Substitutions in a minibinder against RNA 2',3'-cyclic phosphodiesterase

The target was RNA 2',3'-cyclic phosphodiesterase from a Paracoccaceae bacterium.

Target sequence: MRCFLAIALADETRAALERLQADLPLGREVPAENLHLTLAFLDDRSVAELEALHDGLEALRLPAPRIEFAGLGVFGGKRPSSLHAAVAASAELRALHARIRGLAAVAGFALPRERFHPHVTLARFSGGLTTQDEMRLARYLGRFGSASVPGFTASAVTLFRSTLGRGAPVYDPLSDYPFGPAATDGA

Starting binder: SDEELERRQYDEEKRRILETADEKSFSEFLEELEDAEAEYRRRNPRYERSERDDDFSREYREAYRQ

The two are predicted to dock like this:
Amino acid sequence: MRCFLAIALADETRAALERLQADLPLGREVPAENLHLTLAFLDDRSVAELEALHDGLEALRLPAPRIEFAGLGVFGGKRPSSLHAAVAASAELRALHARIRGLAAVAGFALPRERFHPHVTLARFSGGLTTQDEMRLARYLGRFGSASVPGFTASAVTLFRSTLGRGAPVYDPLSDYPFGPAATDGA
Amino acid sequence: SDEELERRQYDEEKRRILETADEKSFSEFLEELEDAEAEYRRRNPRYERSERDDDFSREYREAYRQ
């Protein structure tokens, strides 16, 4: 089954991102219920592999990380493929990502080497953009690229199953792995 | 339509399995989900991964690879 690990968004954060999506004049928007911060893409995994990962995740106890947004961005370089809300790669979030990859390795997963670029995908651009679409995207980013999005303290890591949908994938939450208390930093 | 009815029946069965996850082992829970999807796909052989689903999976992989 095709799976990924993610952080679900707080309601206020989802609502703010949905408002940013509503102003976007192009692309295929990610449904608001599908907005998430991906920690690891697991691809197609067997029940046995997922059970081994689940056992490791159930034992995980980390402080709840703070999620802070860092404006809007585009992946795909000269041929834009997606619009996203960038997330600050804090030490807490990097440590979580590294810990999850370690648990996946213990469970027998051969995850590719990657740089961690935490983000929330807002929309995808299939089939390439026309020059007019690129101008619309540039104007959108000029107006909204530095928009403030409410941060939040994450509550859990969630294991999701991705299944076939007609318009967008269907994400089923298989299990939640709660964080401990938030780290105190003297705020 | 028959396709809409079968999709609704699958969605309802999936919801039931998800809501009862704590009544069984994690592996039994996952096997029930796989069995429900396999039955739906057997009855609906034209139900394939959409072009949108492929683009989504590619972009996730791109985001985690440099």
């Amino acid at each position: 089954m095709r799976c990924f690990l993610a952080i679900a968004l707080a309601d206020e954060t989802r609502a703010a991102l949905e408002r940013l999506q509503a102003d976007l004049p192009l692309g295929r928007e990610v449904p608001a219920e599908n907005l998430h911060l991906t920690l690891a893409f697991l691809d197609d995994r067997s029940v046995a592999e997922l059970e081994a990962l689940h056992d490791g995740l159930e034992a995980l106890r980390l402080p709840a990380p703070r999620i802070e947004f860092a404006g809007l961005g585009v992946f795909g370089g000269k041929r834009p493929s997606s619009l996203h809300a960038a997330v600050a790669a804090s030490a807490e979030l990097r440590a979580l990502h590294a810990r999850i990859r370690g648990l996946a390795a213990v469970a027998g997963f051969a995850l590719p080497r990657e740089r961690f670029h935490p983000h929330v995908t807002l929309a995808r651009f299939s089939g390439g953009l026309t020059t007019q679409d690129e101008m619309r995207l540039a104007r959108y980013l000029g107006r909204f690229g530095s928009a403030s999005v409410p941060g939040f303290t994450a509550s859990a890591v969630t294991l999701f199953r991705s299944t076939l949908g007609r318009g967008a994938p269907v994400y089923d939450p298989l299990s939640d792995y709660p964080f401990g208390p938030a780290a105190t930093d003297g705020a | 339509s028959d396709e809409e009815l079968e999709r609704r029946q699958y969605d309802e069965e999936k919801r039931r399995i998800l809501e009862t996850a704590d009544e069984k082992s994690f592996s039994e829970f996952l096997e029930e989900l796989e069995d429900a999807e396999a039955e739906y796909r057997r009855r609906n052989p034209r139900y394939e991964r959409s072009e949108r689903d492929d683009d989504f999976s590619r972009e996730y992989r791109e985001a985690y690879r440099q």

All structures and binding effects described here were predicted by computation, not measured.

1. The first candidate carried Glu37→Trp + Arg52→Trp. Binder Glu37, in helix 2, had formed a salt bridge with target Arg161, while Arg52, in helix 3, had no stable partner. The variant was predicted to engage the target less strongly than the starting design, which remained the current lead. Trp37 lay against target Thr163 and Leu164, and Trp52 against target Pro169. This packing perhaps failed to repay the lost charge pair.

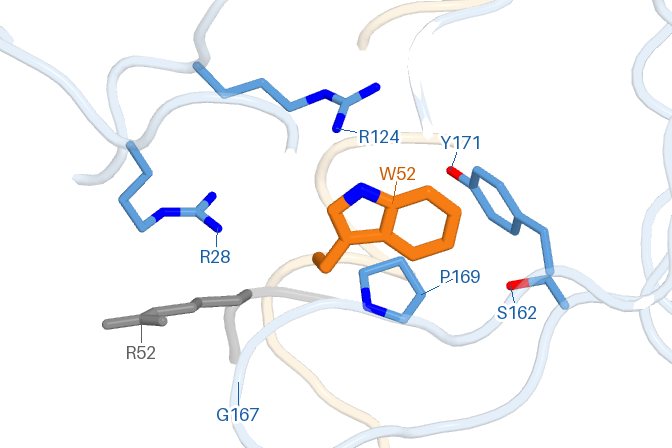
Arg52→Trp, with the old side chain gray, the new one orange, and target residues including Pro169 and Tyr171 blue. Dashes in these pictures mark polar contacts in a single prediction; only those that persist from model to model count as bonds in the text.

2. Next came Glu51→Leu + Tyr60→Arg. Binder Glu51, in helix 3, had made no lasting contact, and Tyr60, in helix 4, had rested on target Thr38 and Phe41. Checked in silico, the pair looked like an upgrade and became the current lead. Leu51 packed against target Arg2, Thr163 and Leu164, its backbone hydrogen-bonding to Arg2. Arg60 stayed on target Phe41 and formed a salt bridge with Asp43. The added nonpolar packing, the charge pairing or both could explain the gain.

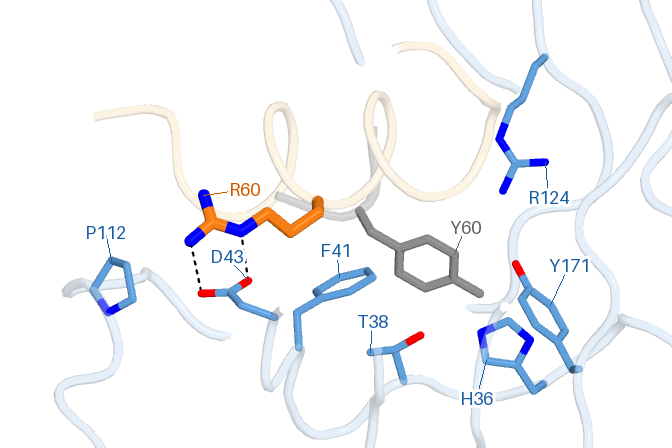
Tyr60→Arg with target Thr38, Phe41 and Asp43.

3. Tyr10→Phe + Phe56→Asn changed a helix 1 tyrosine that grazed target Arg161 and Thr163, and a helix 4 ring seated among target Arg2, Phe4, Phe41, Ser162 and Pro169. Predicted binding worsened sharply. Phe10 made no stable contact, and Asn56 reached only target Phe41. A small polar amide probably filled this largely nonpolar site poorly, although position 10 may have contributed.

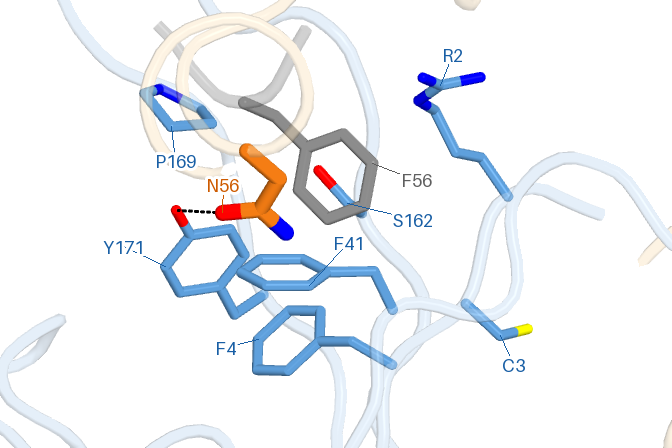
Phe56→Asn among target Phe4, Phe41 and Pro169.

4. Lys14→Asn replaced a helix 1 lysine that formed a salt bridge with target Asp172. Modelled binding was far better than that of the current lead, and the substitution was carried forward. Asn14 hydrogen-bonded to target Arg161, which may prefer a neutral neighbour to a positive one. Helix 2 may also have helped: binder Glu34 gained a hydrogen bond to the target Met1 backbone, and binder Arg41 a salt bridge with target Asp44.

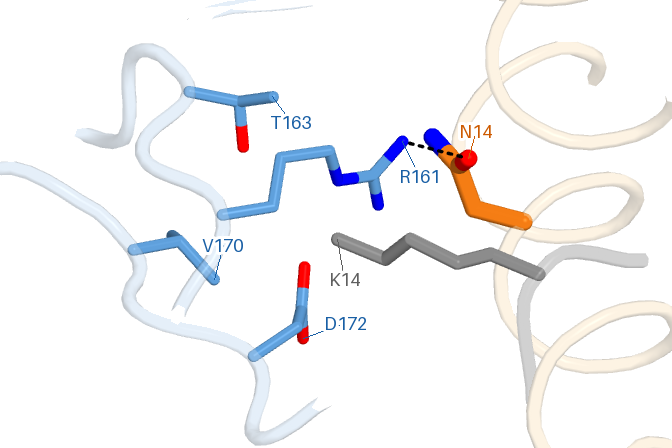
Lys14→Asn beside target Arg161 and Asp172.

5. Arg52→Ala shortened a helix 3 side chain with no persistent target contact. The prediction classed it as strongly affinity-reducing. Ala52 likewise had no partner, so local contacts did not explain the result. Elsewhere, binder Ser27 and Glu34 lost their hydrogen bonds to the target, suggesting an indirect effect.

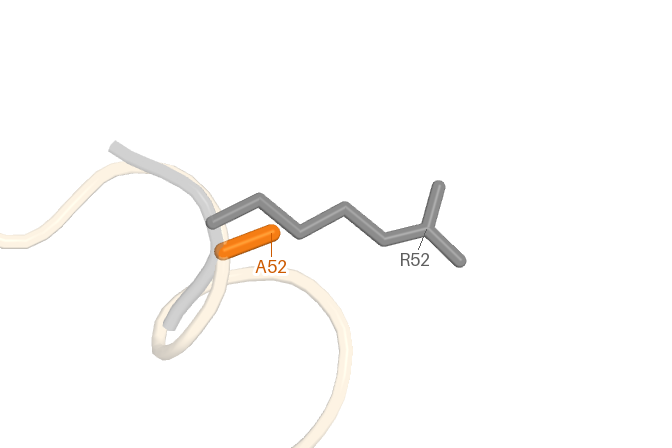
Arg52→Ala, with no target residue near enough to draw.

6. Asp54→Ser altered a binder loop residue that paired with target Arg2 and leaned on Leu164. The mutant was expected to bind far less avidly than the current lead. Ser54 hydrogen-bonded to target Arg2 but left Leu164. A neutral hydroxyl was probably a poor replacement for a carboxylate beside that positive charge.

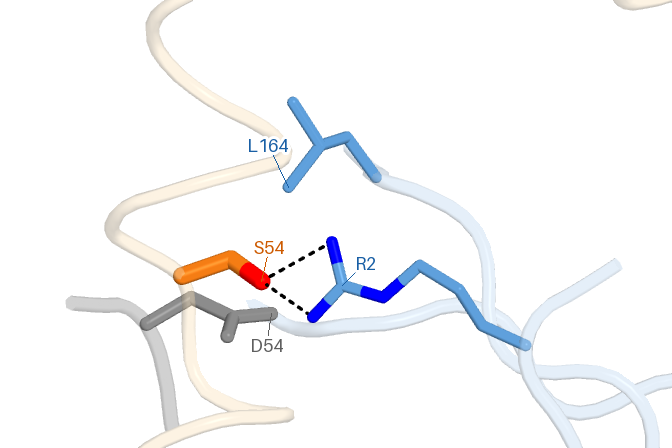
Asp54→Ser with target Arg2 and Leu164.

7. This candidate combined Arg7→Gln + Glu34→Asp + Ala63→Val. Binder Arg7 and Glu34 had hydrogen-bonded to the target backbone at Leu164 and Met1 respectively, and Ala63 had touched target Phe41. The variant was predicted to engage the target about as strongly as the current lead, which was retained. Both hydrogen bonds disappeared, Asp34 still lay against target Met1 and Val47, and Val63 only brushed target His119. New contacts elsewhere, such as binder Phe26 on target Leu174, may have compensated.

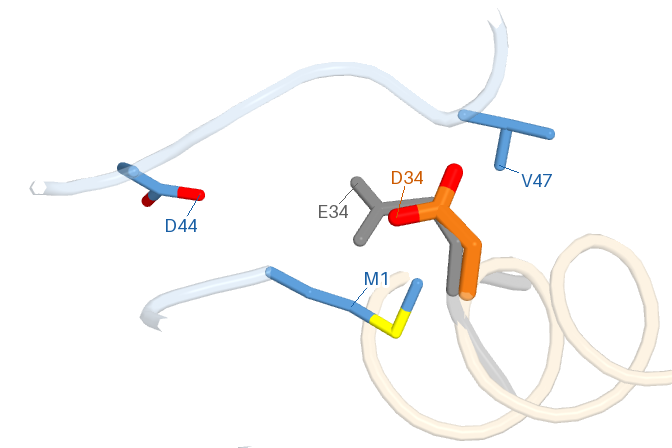
Glu34→Asp near target Met1, Asp44 and Val47.

8. Arg7→Gln was then tried alone, replacing the helix 1 arginine that bonded to the target Leu164 backbone. In silico, it looked like a large downgrade. Gln7 scarcely reached that leucine, and binder Glu59 lost its hydrogen bond to target Thr121. Arginine's reach may have mattered, but only in some contexts, since the preceding combination tolerated glutamine.

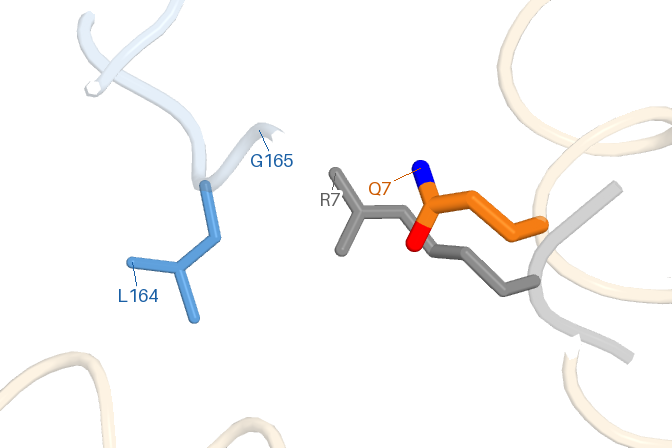
Arg7→Gln beside target Leu164 and Gly165.

9. Glu34→Asp + Phe56→Leu shortened the acid lying on target Met1 and Val47 and replaced the ring among target Arg2, Phe4, Phe41 and Ser162. Computed binding roughly held, and the current lead stayed. Asp34 preserved the glutamate's contacts, and Leu56 still met target Phe4 and Phe41. Compared with asparagine in candidate 3, this suggested that hydrophobicity mattered more than aromaticity at position 56.

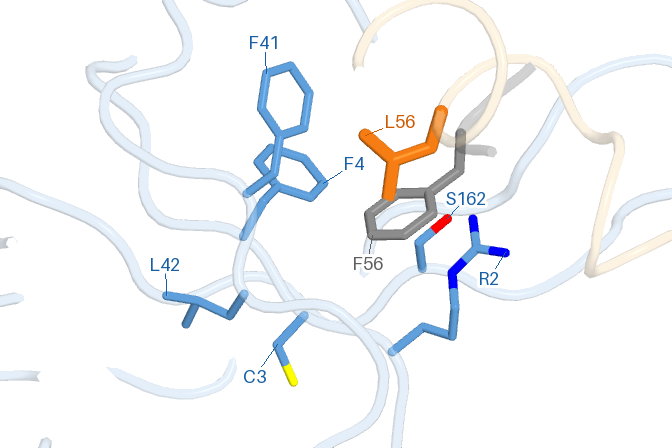
Phe56→Leu with target Phe4 and Phe41.

10. Ser27→Leu + Glu31→Gln changed helix 2, where the serine had hydrogen-bonded to target Glu51 and the glutamate had rested on target Val47. Predicted binding was about on par with that of the current lead, and the pair was not adopted. Leu27 packed against target Glu51, perhaps offsetting the lost hydrogen bond, while Gln31 only grazed target Val47.

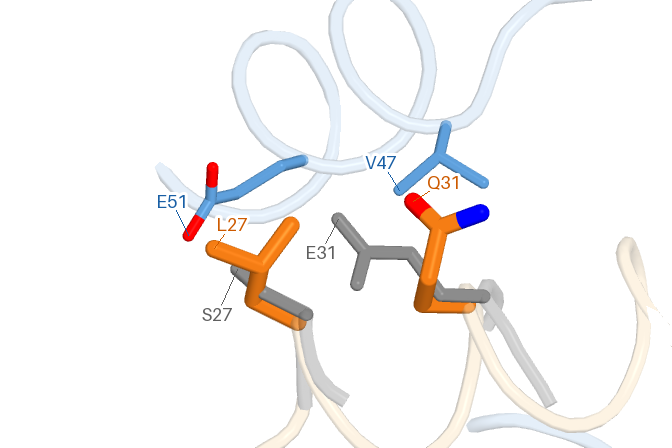
Ser27→Leu + Glu31→Gln with target Val47 and Glu51.

11. In Glu31→Gln + Glu34→Asn + Arg52→Ala, both glutamates had touched target Val47, Glu34 had also bonded to target Met1, and the arginine had no steady partner. The prediction classed this candidate as affinity-enhancing, and it became the current lead. Asn34 lost the hydrogen bond but stayed on target Met1 and Val47, Gln31 skimmed that valine, and Ala52 remained free. Binder Phe26 gained contact with target Leu174, and binder Leu51 with target Arg2. Neutral amides may have suited the nonpolar patch better than acids, but no substitution could be credited individually. The contacts did not explain why Ala52, so costly alone, was tolerated here.

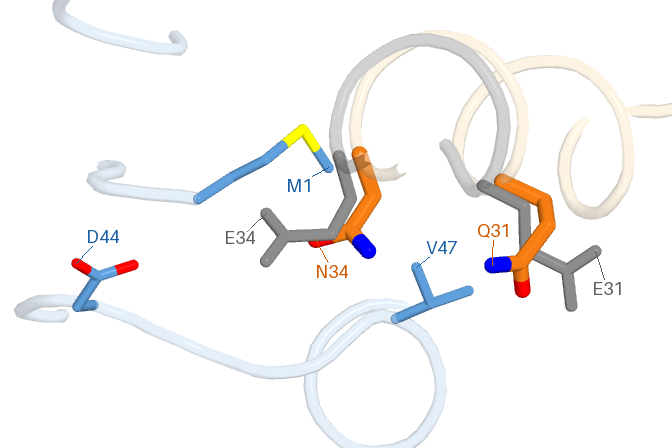
Glu31→Gln + Glu34→Asn near target Met1, Asp44 and Val47.

12. Gln31→Asn + Asn34→Tyr + Arg60→Asp changed both amides near target Val47 and the arginine paired with target Asp43. The mutant was expected to bind far less avidly than the current lead. Asn31 and Tyr34 both packed against target Val47, while Asp60 hydrogen-bonded to target His119 and Thr121. Charge reversal near target Asp43 was a plausible cost, although binder Arg61 took over that salt bridge and the bulky tyrosine may have contributed.

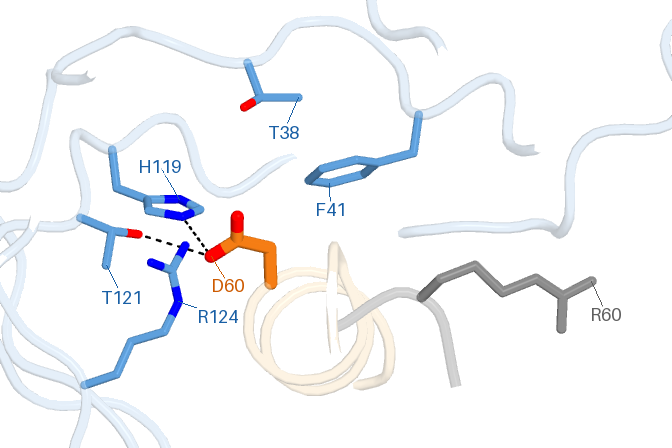
Arg60→Asp with target Phe41, His119 and Thr121, the old binder overlaid on the new pose.

13. Asn34→Asp + Arg41→Ala + Asp55→Pro followed. Binder Asn34 had rested on target Met1 and Val47, while binder Arg41 and Asp55 had formed salt bridges with target Asp44 and Arg28 respectively. Modelled binding worsened greatly. Asp34 made only glancing contact and both bridges vanished, although Pro55 still lay on target Arg124 and Pro169. The lost charge pairs were a likely cause, and proline may also have constrained helix 4.

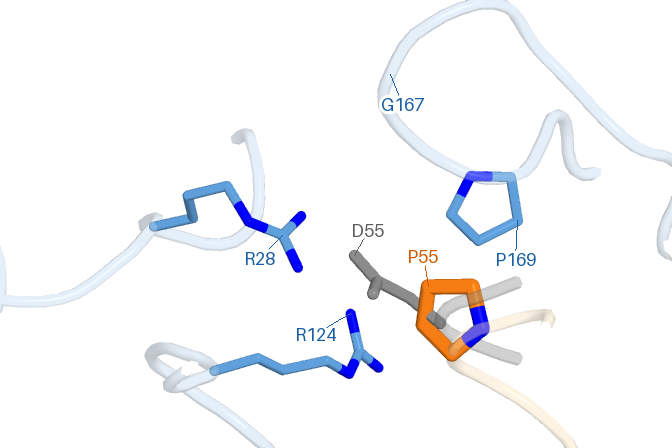
Asp55→Pro near target Arg28, Arg124 and Pro169.

14. Arg41→Gln + Asp55→Thr replaced the same partners of target Asp44 and Arg28 with neutral polar residues. The variant was predicted to engage the target far less strongly than the current lead. Gln41 found no stable partner, and Thr55 kept only the packing on target Arg124 and Pro169. A large loss without proline strengthened the inference that one or both salt bridges mattered.

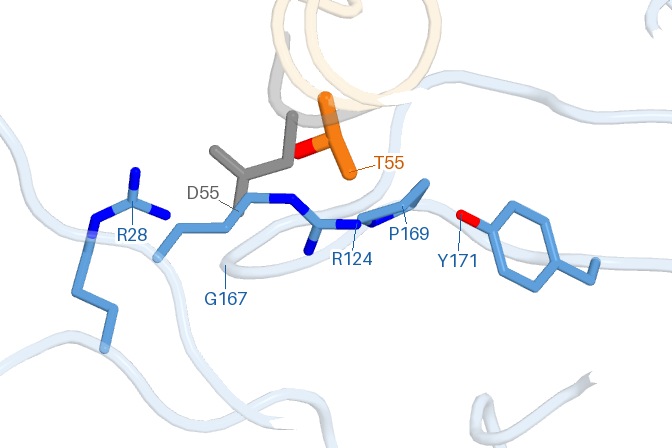
Asp55→Thr with target Arg28, Arg124 and Pro169.

15. Phe29→Met + Glu59→Tyr changed a helix 2 ring lying on target Leu174 and a helix 4 acid that hydrogen-bonded to target Thr121 and paired with Arg124. Checked in silico, it looked like a major downgrade. Met29 still met target Leu174, whereas Tyr59 retained only contact with target Phe41. Losing the carboxylate's polar interactions seemed the likelier cause, though neither substitution was isolated.

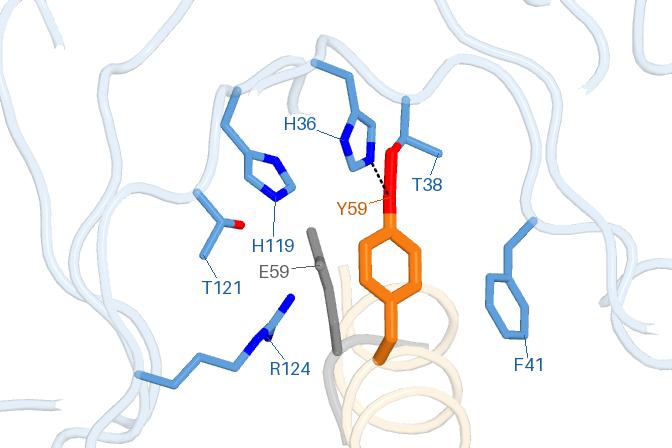
Glu59→Tyr among target Phe41, Thr121 and Arg124.

16. Glu37→Lys + Ala63→Leu reversed the charge paired with target Arg161 and enlarged a helix 4 residue on target Phe41. Predicted binding worsened steeply against the current lead. Leu63 stayed on that ring, but Lys37 made no lasting contact, and binder Asn34 and Arg41 also lost their partners. Repulsion from target Arg161 may have loosened helix 2; candidate 1 had also lost this salt bridge and fared worse.

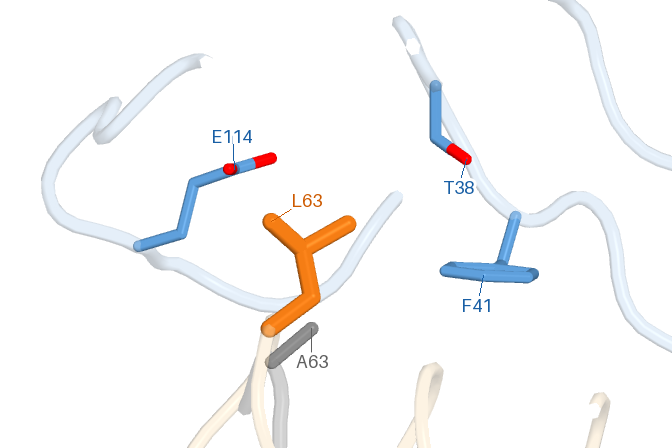
Ala63→Leu beside target Thr38, Phe41 and Glu114.

Candidate 11 was the best design overall, with a confidently modelled interface and far better predicted binding than the start. It carried Lys14→Asn + Glu31→Gln + Glu34→Asn + Glu51→Leu + Arg52→Ala + Tyr60→Arg.

Final binder: SDEELERRQYDEENRRILETADEKSFSEFLQELNDAEAEYRRRNPRYERSLADDDFSRERREAYRQ

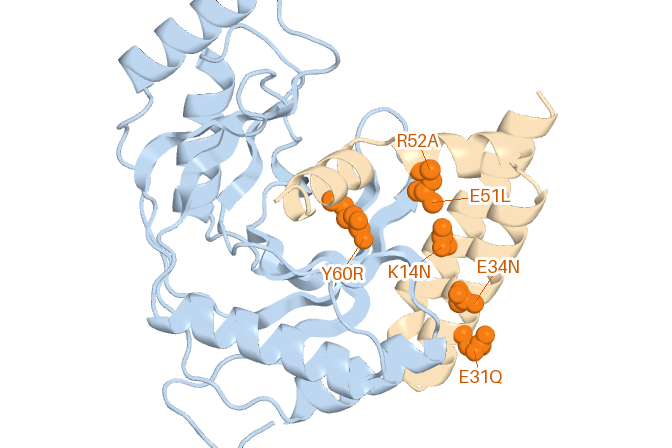
The final complex, with the target pale blue, the binder pale orange, and side chains that differ from the start as orange spheres.

Against this target, the predictions favored nonpolar packing supported by complementary charges. Binder position 56 suited phenylalanine or leucine against target Phe4 and Phe41, and position 51 suited leucine against target Thr163 and Leu164. Binder Phe26, Phe29 and Leu30 covered the target surface around Leu174, Val47 and Leu50. The clearest single gain came from asparagine at binder position 14, beside target Arg161; amides at 31 and 34 were favored only as part of a combination.

The favored charges were acids at binder positions 37, 54, 55 and 59, facing target Arg161, Arg2, Arg28 and Arg124 respectively, and arginines at 41 and 60, facing target Asp44 and Asp43. Of these, only position 54 was tested alone. The predictions argued against neutralizing or reversing these charges, and against a small polar residue at 56. They also called for caution at binder positions 7 and 52, where the same substitution fared very differently alone and in combination.